The target is a putative zinc-binding protein from Colwelliaceae, possibly just one domain of it. The site is a largely helical face running from Ser106 to Leu119, with nearby loops and the chain's tail.

Target sequence: MKNNKPLVFSCSGCSHLATMANDIALTLDSDGIAEMSCISWLMAASDEKIKAKCLGRKVILIEGCGDSCSQDCLIKAGVNIDAHFNISDLGFIARSASDGSLQENSIAMAHVYAELSRLGLSTT

Starting antibody Fv: VH: QVQLQQSGAELMNPGASVKISCKSTGYSINDGPFEWVKQRPGHGLEWMGEIFLKFGYVNHNEKFKGKAIFTADASSNTAYMELSSLTSEDSAVYYCARPINEDGKPKFYWGQGTLVTVSA VL: DVLMTQTPLSLPVSLGDQASISCRSSQTFKKSNRSNSLEWYLQKPGQSPKLLIYKISTRASGVPDRVSGSGSGTDFTLKISRVEAEDLGVYYCFQTYGLRATFGGGTKLEIK

In silico complex, binder last:
Amino acid sequence: MKNNKPLVFSCSGCSHLATMANDIALTLDSDGIAEMSCISWLMAASDEKIKAKCLGRKVILIEGCGDSCSQDCLIKAGVNIDAHFNISDLGFIARSASDGSLQENSIAMAHVYAELSRLGLSTT
Amino acid sequence: QVQLQQSGAELMNPGASVKISCKSTGYSINDGPFEWVKQRPGHGLEWMGEIFLKFGYVNHNEKFKGKAIFTADASSNTAYMELSSLTSEDSAVYYCARPINEDGKPKFYWGQGTLVTVSA
Amino acid sequence: DVLMTQTPLSLPVSLGDQASISCRSSQTFKKSNRSNSLEWYLQKPGQSPKLLIYKISTRASGVPDRVSGSGSGTDFTLKISRVEAEDLGVYYCFQTYGLRATFGGGTKLEIK
Repeated sequence: MKNNKPLVFSCSGCSHLATMANDIALTLDSDGIAEMSCISWLMAASDEKIKAKCLGRKVILIEGCGDSCSQDCLIKAGVNIDAHFNISDLGFIARSASDGSLQENSIAMAHVYAELSRLGLSTT
Repeated sequence: QVQLQQSGAELMNPGASVKISCKSTGYSINDGPFEWVKQRPGHGLEWMGEIFLKFGYVNHNEKFKGKAIFTADASSNTAYMELSSLTSEDSAVYYCARPINEDGKPKFYWGQGTLVTVSA
Repeated sequence: DVLMTQTPLSLPVSLGDQASISCRSSQTFKKSNRSNSLEWYLQKPGQSPKLLIYKISTRASGVPDRVSGSGSGTDFTLKISRVEAEDLGVYYCFQTYGLRATFGGGTKLEIK
């Protein structure tokens, strides 16, 4: 039985941008658009397990900063990333996690959802 | 079947306001944004902005801030654009459009366009 | 502001010719951190635009193999290997950059 939903991975950083990235991934999962995989699993899993998890699946990566450890893990395992979002590219400045903004969160959510539709990666 | 049906042509006096509707069928207003595009006679396409009601999100091309207001009504599945303080520069065809994912492929649905003519 | 510059503005061809349309962005995206959301549209007279290409090079449903897209960074190209009458019209590139979106100025593909 094949799972047709994309997989989504998020960033592990401490900034409010990392929190936003994680929130978007959780919301995509809750909305049934993607299946969120645990970030701690990605960091600990072998290349073979990562490749097996992603086999036949589209892969979405949402990061909150310029760090690329999630990207590096996926690439090392031979996994193609079908959509890669960095939330800082929306013009937000990284702050502590407690400094998050509901308005910034809504903007980032809307952007990711709209771009996934343009890329053919959201399910209905 | 997804369709975007826009309101009919408008002939307007300078200084007036006009509100254009775009009714979506087939997909909910919350399934994606509504995009608005301007095309003056003899000119190219110009992105005006978008509304994504699910997230309470409105985004304008800076050129159209203060000119255009985007709203939407979930109960009627309809998006609206209001243009204010009309001048001859506002005479154009206005399109609404939606990116919709169908079976893993994007479809970008366009309304038929609404001609707005502002008398000189 | 992101600007999309299309060249040429007009491209007269004979049926069966190859056509090539260029689109250049004023902004450079960081490769490792971007979705590739560049699109190409065709608008025929009196009609709404139609999506031809998304993700730089992926053909939309119903678009024939003779239409292809390519490019990276700031430079993108649409090619039509053998122009047919149904390909005539005005072509637009379209790109999002952050929260902004921009059409190119358009390229009219017309018979010589």

Binder residues are marked HC (heavy chain) or LC (light chain), and unmarked residues are the target's. Numbering is sequential along each chain. Every structure and binding outcome here is computed, not measured. Each mutant is built on and compared with the baseline, the best design so far.

Q: Are LC Ser35Trp and LC Phe94Asp together expected to enhance or reduce affinity?

A: They are expected to reduce it sharply, and no reliable pose emerges. In the baseline, LC Ser35 hydrogen-bonds with His84, backbone to backbone, and LC Phe94 rests against Arg118. Tryptophan may crowd the former contact, while aspartate removes an aromatic surface from the latter.

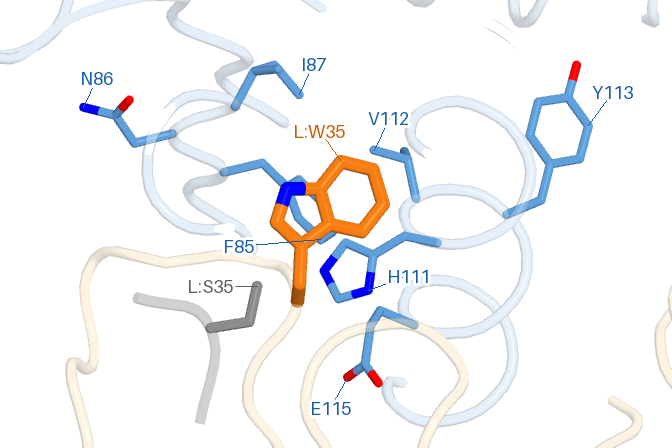
LC Ser35Trp, laid onto the earlier pose near Phe85, His111 and Glu115, with the old side chain gray, the new one orange and target residues blue. Throughout, dashed lines are the polar contacts of just the one model drawn; some don't hold up in repeat predictions, and the text doesn't count them.

Q: Is a mutant with LC Glu39Gln and LC Gly98Leu likely to gain or lose affinity?

A: It is likely to gain, and it becomes the baseline. LC Gln39 gives up the glutamate's salt bridge to Arg118, but HC Glu50 forms one instead. LC Leu98 packs against Asp89 and Leu90, which glycine only grazed, and its backbone hydrogen-bonds to His111. Either edit could be responsible.

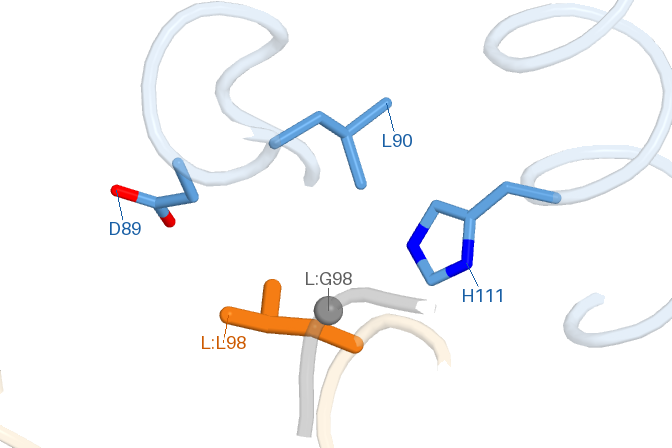
LC Gly98Leu with Asp89, Leu90 and His111.

Q: Where does a mutant with HC Lys54Arg and LC Thr96Val stand against the baseline?

A: Behind it in predicted binding, and in a different pose. HC Arg54 does not keep the lysine's salt bridge to Asp31. LC Thr96 hydrogen-bonded to Glu115 and lay against Arg118, whereas valine, similar in shape but lacking the hydroxyl, ends up on Leu102.

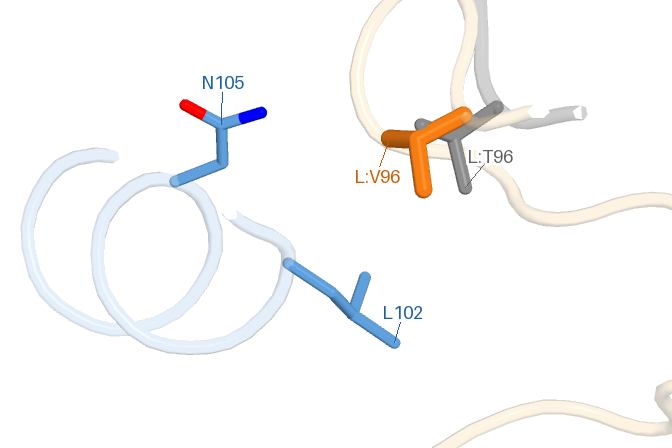
LC Thr96Val near Leu102 and Asn105, with the old binder laid onto the new pose.

Q: If the binder carried HC Tyr57His and LC Thr96Val, would it bind more strongly?

A: No, binding is predicted to weaken, again in another pose. HC residue 57 moves from Ile107 and Ala110 to Met109, Ala110 and Tyr113, and LC Val96 only brushes Leu102. Both displaced mutants contain this valine, which suggests that the threonine's hydroxyl helps position the binder.

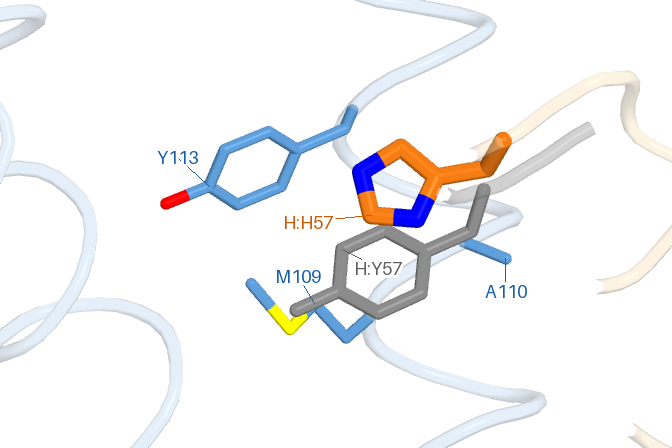
HC Tyr57His near Met109, Ala110 and Tyr113, with the old binder laid onto the new pose.

Q: Are LC Lys31Gly and LC Leu98Gly expected to enhance or reduce affinity?

A: Expected to do neither, so the baseline stays. LC Lys31 had no lasting contact, and its replacement just grazes His84. LC Gly98 loses the leucine's packing and hydrogen bond, while HC Pro106 settles against Arg118. The leucine seems dispensable, hinting that LC Gln39 supplied the earlier gain.

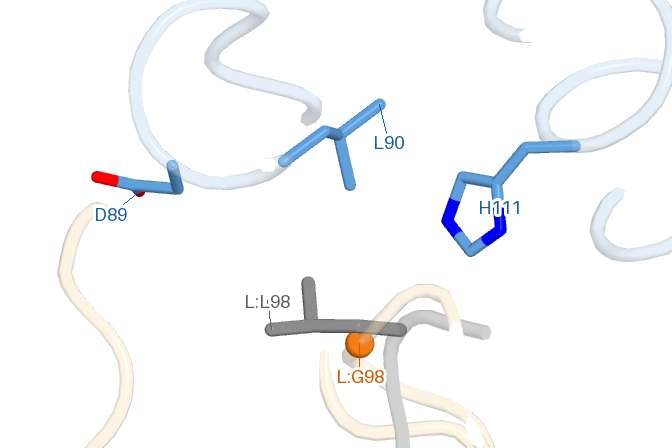
LC Leu98Gly with Asp89, Leu90 and His111.

Q: Is a mutant with HC Tyr57His and LC Gln39Glu likely to gain or lose affinity?

A: It is likely to lose a great deal, with no trustworthy pose. Histidine offers Ile107 and Ala110 a smaller, more polar ring. Glutamate restores a charge near Arg118, which HC Glu35 and HC Glu50 already engage, so the acids may repel one another.

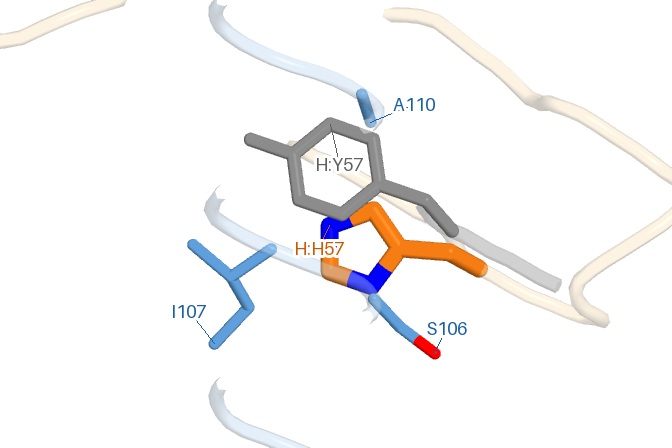
HC Tyr57His, laid onto the earlier pose near Ser106, Ile107 and Ala110.

Q: Where do LC Lys31Gly and LC Gln39Glu leave the binder relative to the baseline?

A: Far behind in predicted binding, without a dependable pose. The glycine replaces a lysine with no firm contact and was tolerated earlier, so suspicion falls on the glutamate near Arg118. The starting design accommodated LC Glu39, however, so any harm appears to depend on the surrounding sequence.

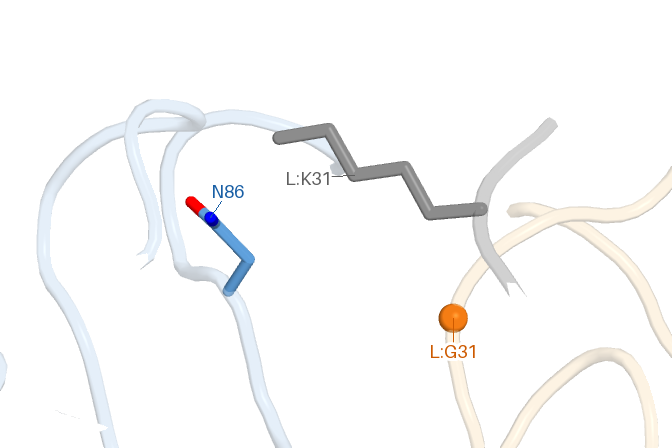
LC Lys31Gly with Asn86.

Q: Would HC Asn101Asp with LC Ser37Tyr strengthen binding?

A: No, the modelled binding weakens and the pose shifts. HC Asn101 hydrogen-bonded to the backbone of Gly120 and Ser122. Aspartate, which cannot donate such bonds, pairs with target Ser101 instead. LC Ser37's hydrogen bond to Glu115 also disappears, and the bulky tyrosine only skims Gly100, Ser101 and Asn105.

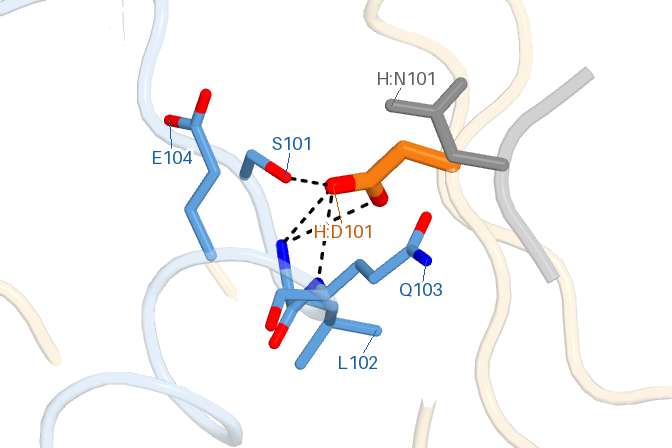
HC Asn101Asp near target Ser101, Leu102, Gln103 and Glu104, with the old binder laid onto the new pose.

Q: Are LC Asn36Met and LC Lys55Leu expected to enhance or reduce affinity?

A: Expected to reduce it. LC Leu55 keeps the contact with Leu119 and removes a positive charge close to Lys58, which looks helpful. But LC Met36 loses the asparagine's faint touch on Leu119, and LC Ser37 no longer bonds to Glu115. That lost bond may outweigh new packing by HC Pro106 on Arg118 and Leu119.

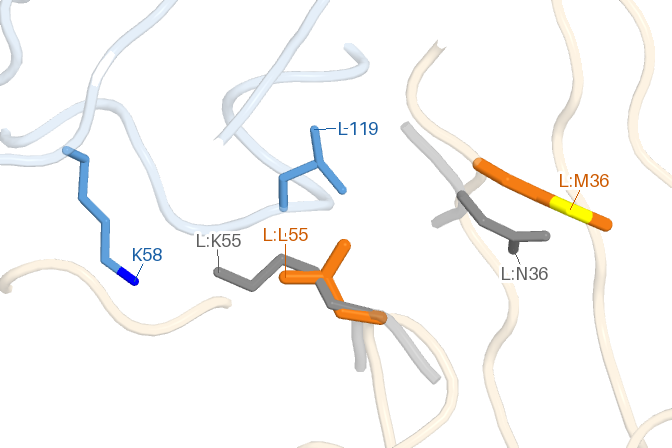
LC Lys55Leu and LC Asn36Met with Lys58 and Leu119.

Q: Is a mutant with LC Asn36Phe and LC Gln39Asp likely to gain or lose affinity?

A: It is likely to lose heavily, and no convincing pose is found. The original residues only brushed Leu119 and Arg118, respectively, so lost contacts explain little. Phenylalanine may be too large, and the result fits the other attempts to return an acid to LC position 39.

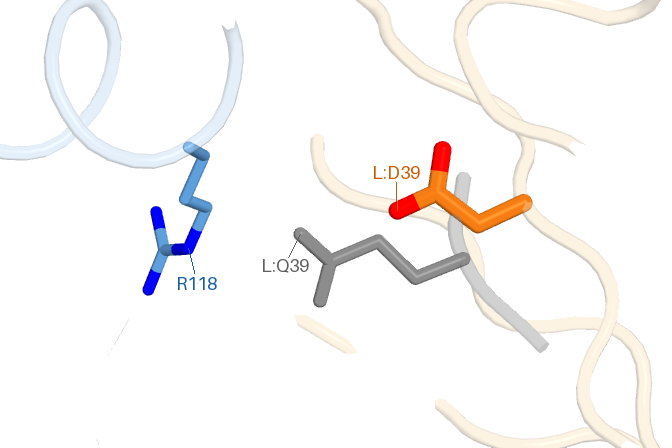
LC Gln39Asp with Arg118.

Q: Where does a mutant with HC Asp31Asn and HC Pro33Ile stand?

A: Ahead in predicted binding, and both edits enter the baseline. HC residue 31 still grazes Thr124, HC residue 33 still packs on Ala114, and HC Tyr27 regains contact with Thr124. Isoleucine may cover the small alanine better, but the contacts change too little to settle the cause.

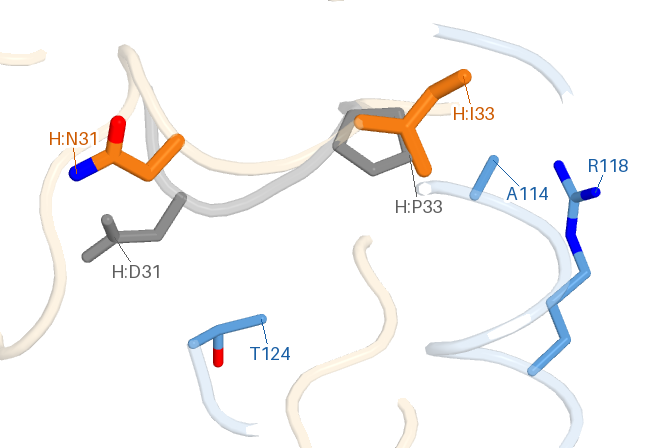
HC Pro33Ile and HC Asp31Asn with Ala114, Arg118 and Thr124.

Q: If the binder carried HC Tyr57Leu and LC Asn33Gln, would it bind more strongly?

A: No, it is predicted to bind much more weakly. HC Leu57 still meets Ile107 and Ala110, though without a flat ring. LC Asn33 hydrogen-bonded to Gln71 and, through its backbone, to His84. The longer glutamine loses both bonds and scarcely reaches His84, which may explain part of the drop.

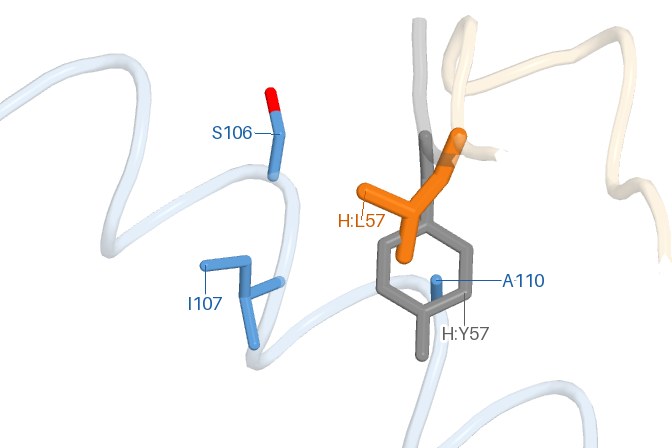
HC Tyr57Leu with Ser106, Ile107 and Ala110.

Q: Are HC Phe52Trp and LC Thr96Tyr expected to enhance or reduce affinity?

A: Expected to reduce it greatly. HC Trp52 keeps Tyr113 but loses Ala110. LC Tyr96 lies across Ala114, Glu115 and Arg118 without the threonine's hydrogen bond. LC Arg34 also leaves its salt bridge with Asp89 and approaches the like-charged Lys58. The larger rings probably disturb the fit against the helix.

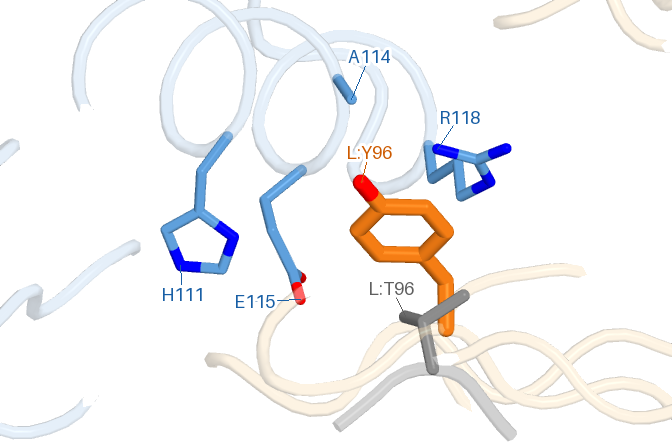
LC Thr96Tyr with His111, Ala114, Glu115 and Arg118.

Q: Is a mutant with HC Phe55Ser and HC Ile100Leu likely to gain or lose affinity?

A: It is likely to lose substantially, with no credible pose. HC Phe55 covered Met109, Ala110 and Tyr113, and its backbone bonded to Ser106. Serine cannot replace that hydrophobic surface. HC Ile100 only grazed Thr124, so the missing ring is the likelier cause.

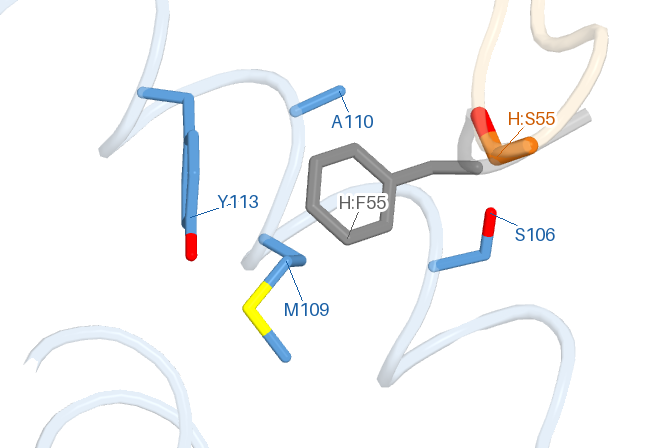
HC Phe55Ser with Ser106, Met109, Ala110 and Tyr113.

Q: Where do HC Phe52His and HC Phe108Leu leave the binder?

A: Far behind the baseline in predicted binding. HC His52 keeps Ala110 but loses Tyr113, which HC Lys54 now touches, and HC Phe55 loses its bond to Ser106. Histidine may be too polar for this patch. Neither residue at HC position 108 holds a stable target contact here, though an internal effect is possible.

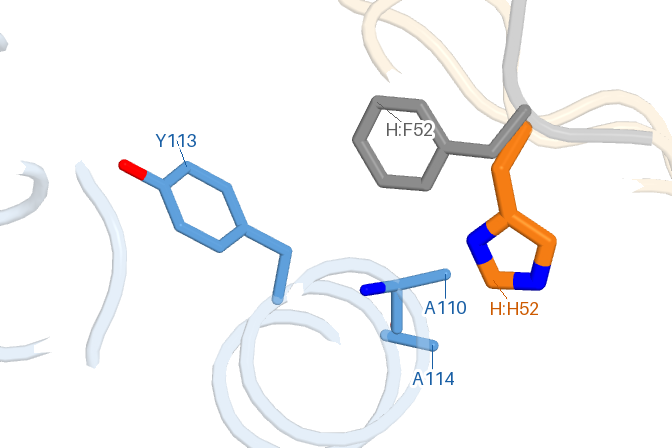
HC Phe52His with Ala110, Tyr113 and Ala114.

Q: Would HC Lys54Arg with HC Asn101Thr strengthen binding?

A: Yes, stronger binding is predicted, and this mutant becomes the baseline. This time HC Arg54 preserves the salt bridge to Asp31. Where the asparagine bonded only to Ser122, HC Thr101 hydrogen-bonds to the backbone of Ser117, Leu121 and Ser122, and adds packing on Thr123. HC Pro106 gains Arg118 and Leu119, while HC Tyr27 leaves Thr124. The threonine's fit at the helix end plausibly drives the gain, though it is not tested alone.

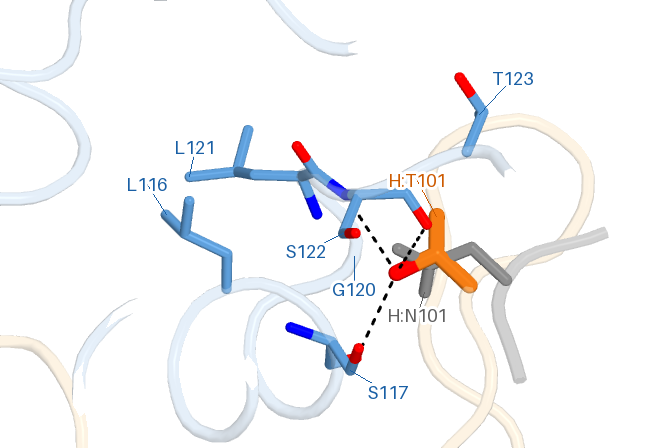
HC Asn101Thr with Ser117, Gly120, Leu121, Ser122 and Thr123.

Q: Are LC Lys31Gly and LC Arg34Val expected to enhance or reduce affinity?

A: Expected to do neither, and the baseline stays. The glycine drops the contact LC Lys31 now makes with Asp89, LC position 34 has no lasting partner before or after, and LC Tyr54 picks up Leu119. Neither positive charge appears essential here.

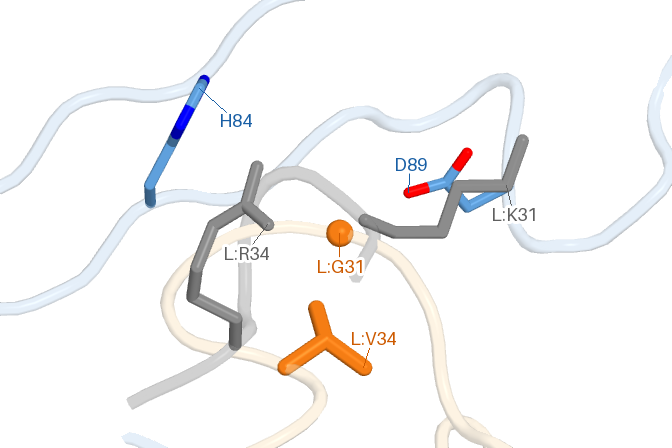
LC Arg34Val and LC Lys31Gly with His84 and Asp89.

The best design carries HC Asp31Asn, HC Pro33Ile, HC Lys54Arg, HC Asn101Thr, LC Glu39Gln and LC Gly98Leu. It is predicted to bind far better than the start, with a confidently modelled interface.

Final sequence: VH: QVQLQQSGAELMNPGASVKISCKSTGYSINNGIFEWVKQRPGHGLEWMGEIFLRFGYVNHNEKFKGKAIFTADASSNTAYMELSSLTSEDSAVYYCARPITEDGKPKFYWGQGTLVTVSA VL: DVLMTQTPLSLPVSLGDQASISCRSSQTFKKSNRSNSLQWYLQKPGQSPKLLIYKISTRASGVPDRVSGSGSGTDFTLKISRVEAEDLGVYYCFQTYLLRATFGGGTKLEIK

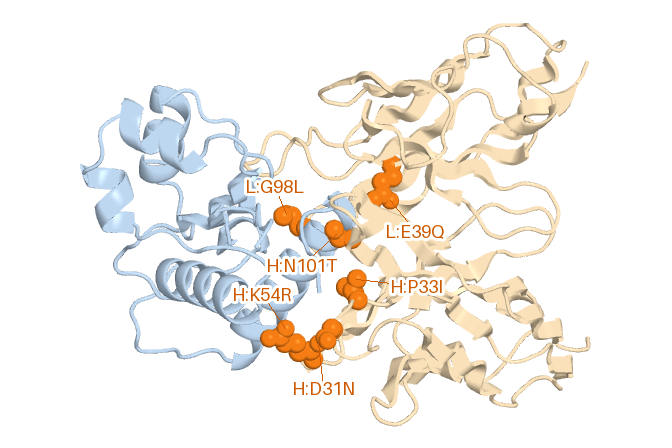
The whole final complex, with the target pale blue, the binder pale orange and side chains that differ from the start as orange spheres.

The predictions favor aromatic cover over Ile107, Met109, Ala110 and Tyr113, supplied by HC Phe52, HC Phe55 and HC Tyr57, with hydrophobic HC Ile33 on Ala114. They favor two acids, HC Glu35 and HC Glu50, on Arg118, with neutral LC Gln39 and compact LC Thr96 nearby. The backbone at the helix end suits a small hydrogen-bond donor such as HC Thr101, and Asp31 suits a positive side chain at HC position 54. LC Leu98 and LC Leu99 cover Leu90, although the former seems optional.

Although every edit was tested in a pair, the predictions argue against replacing those three aromatics, returning an acid to LC position 39, putting valine or tyrosine at LC position 96, or enlarging the small polar residues at LC positions 33 and 35 to 37.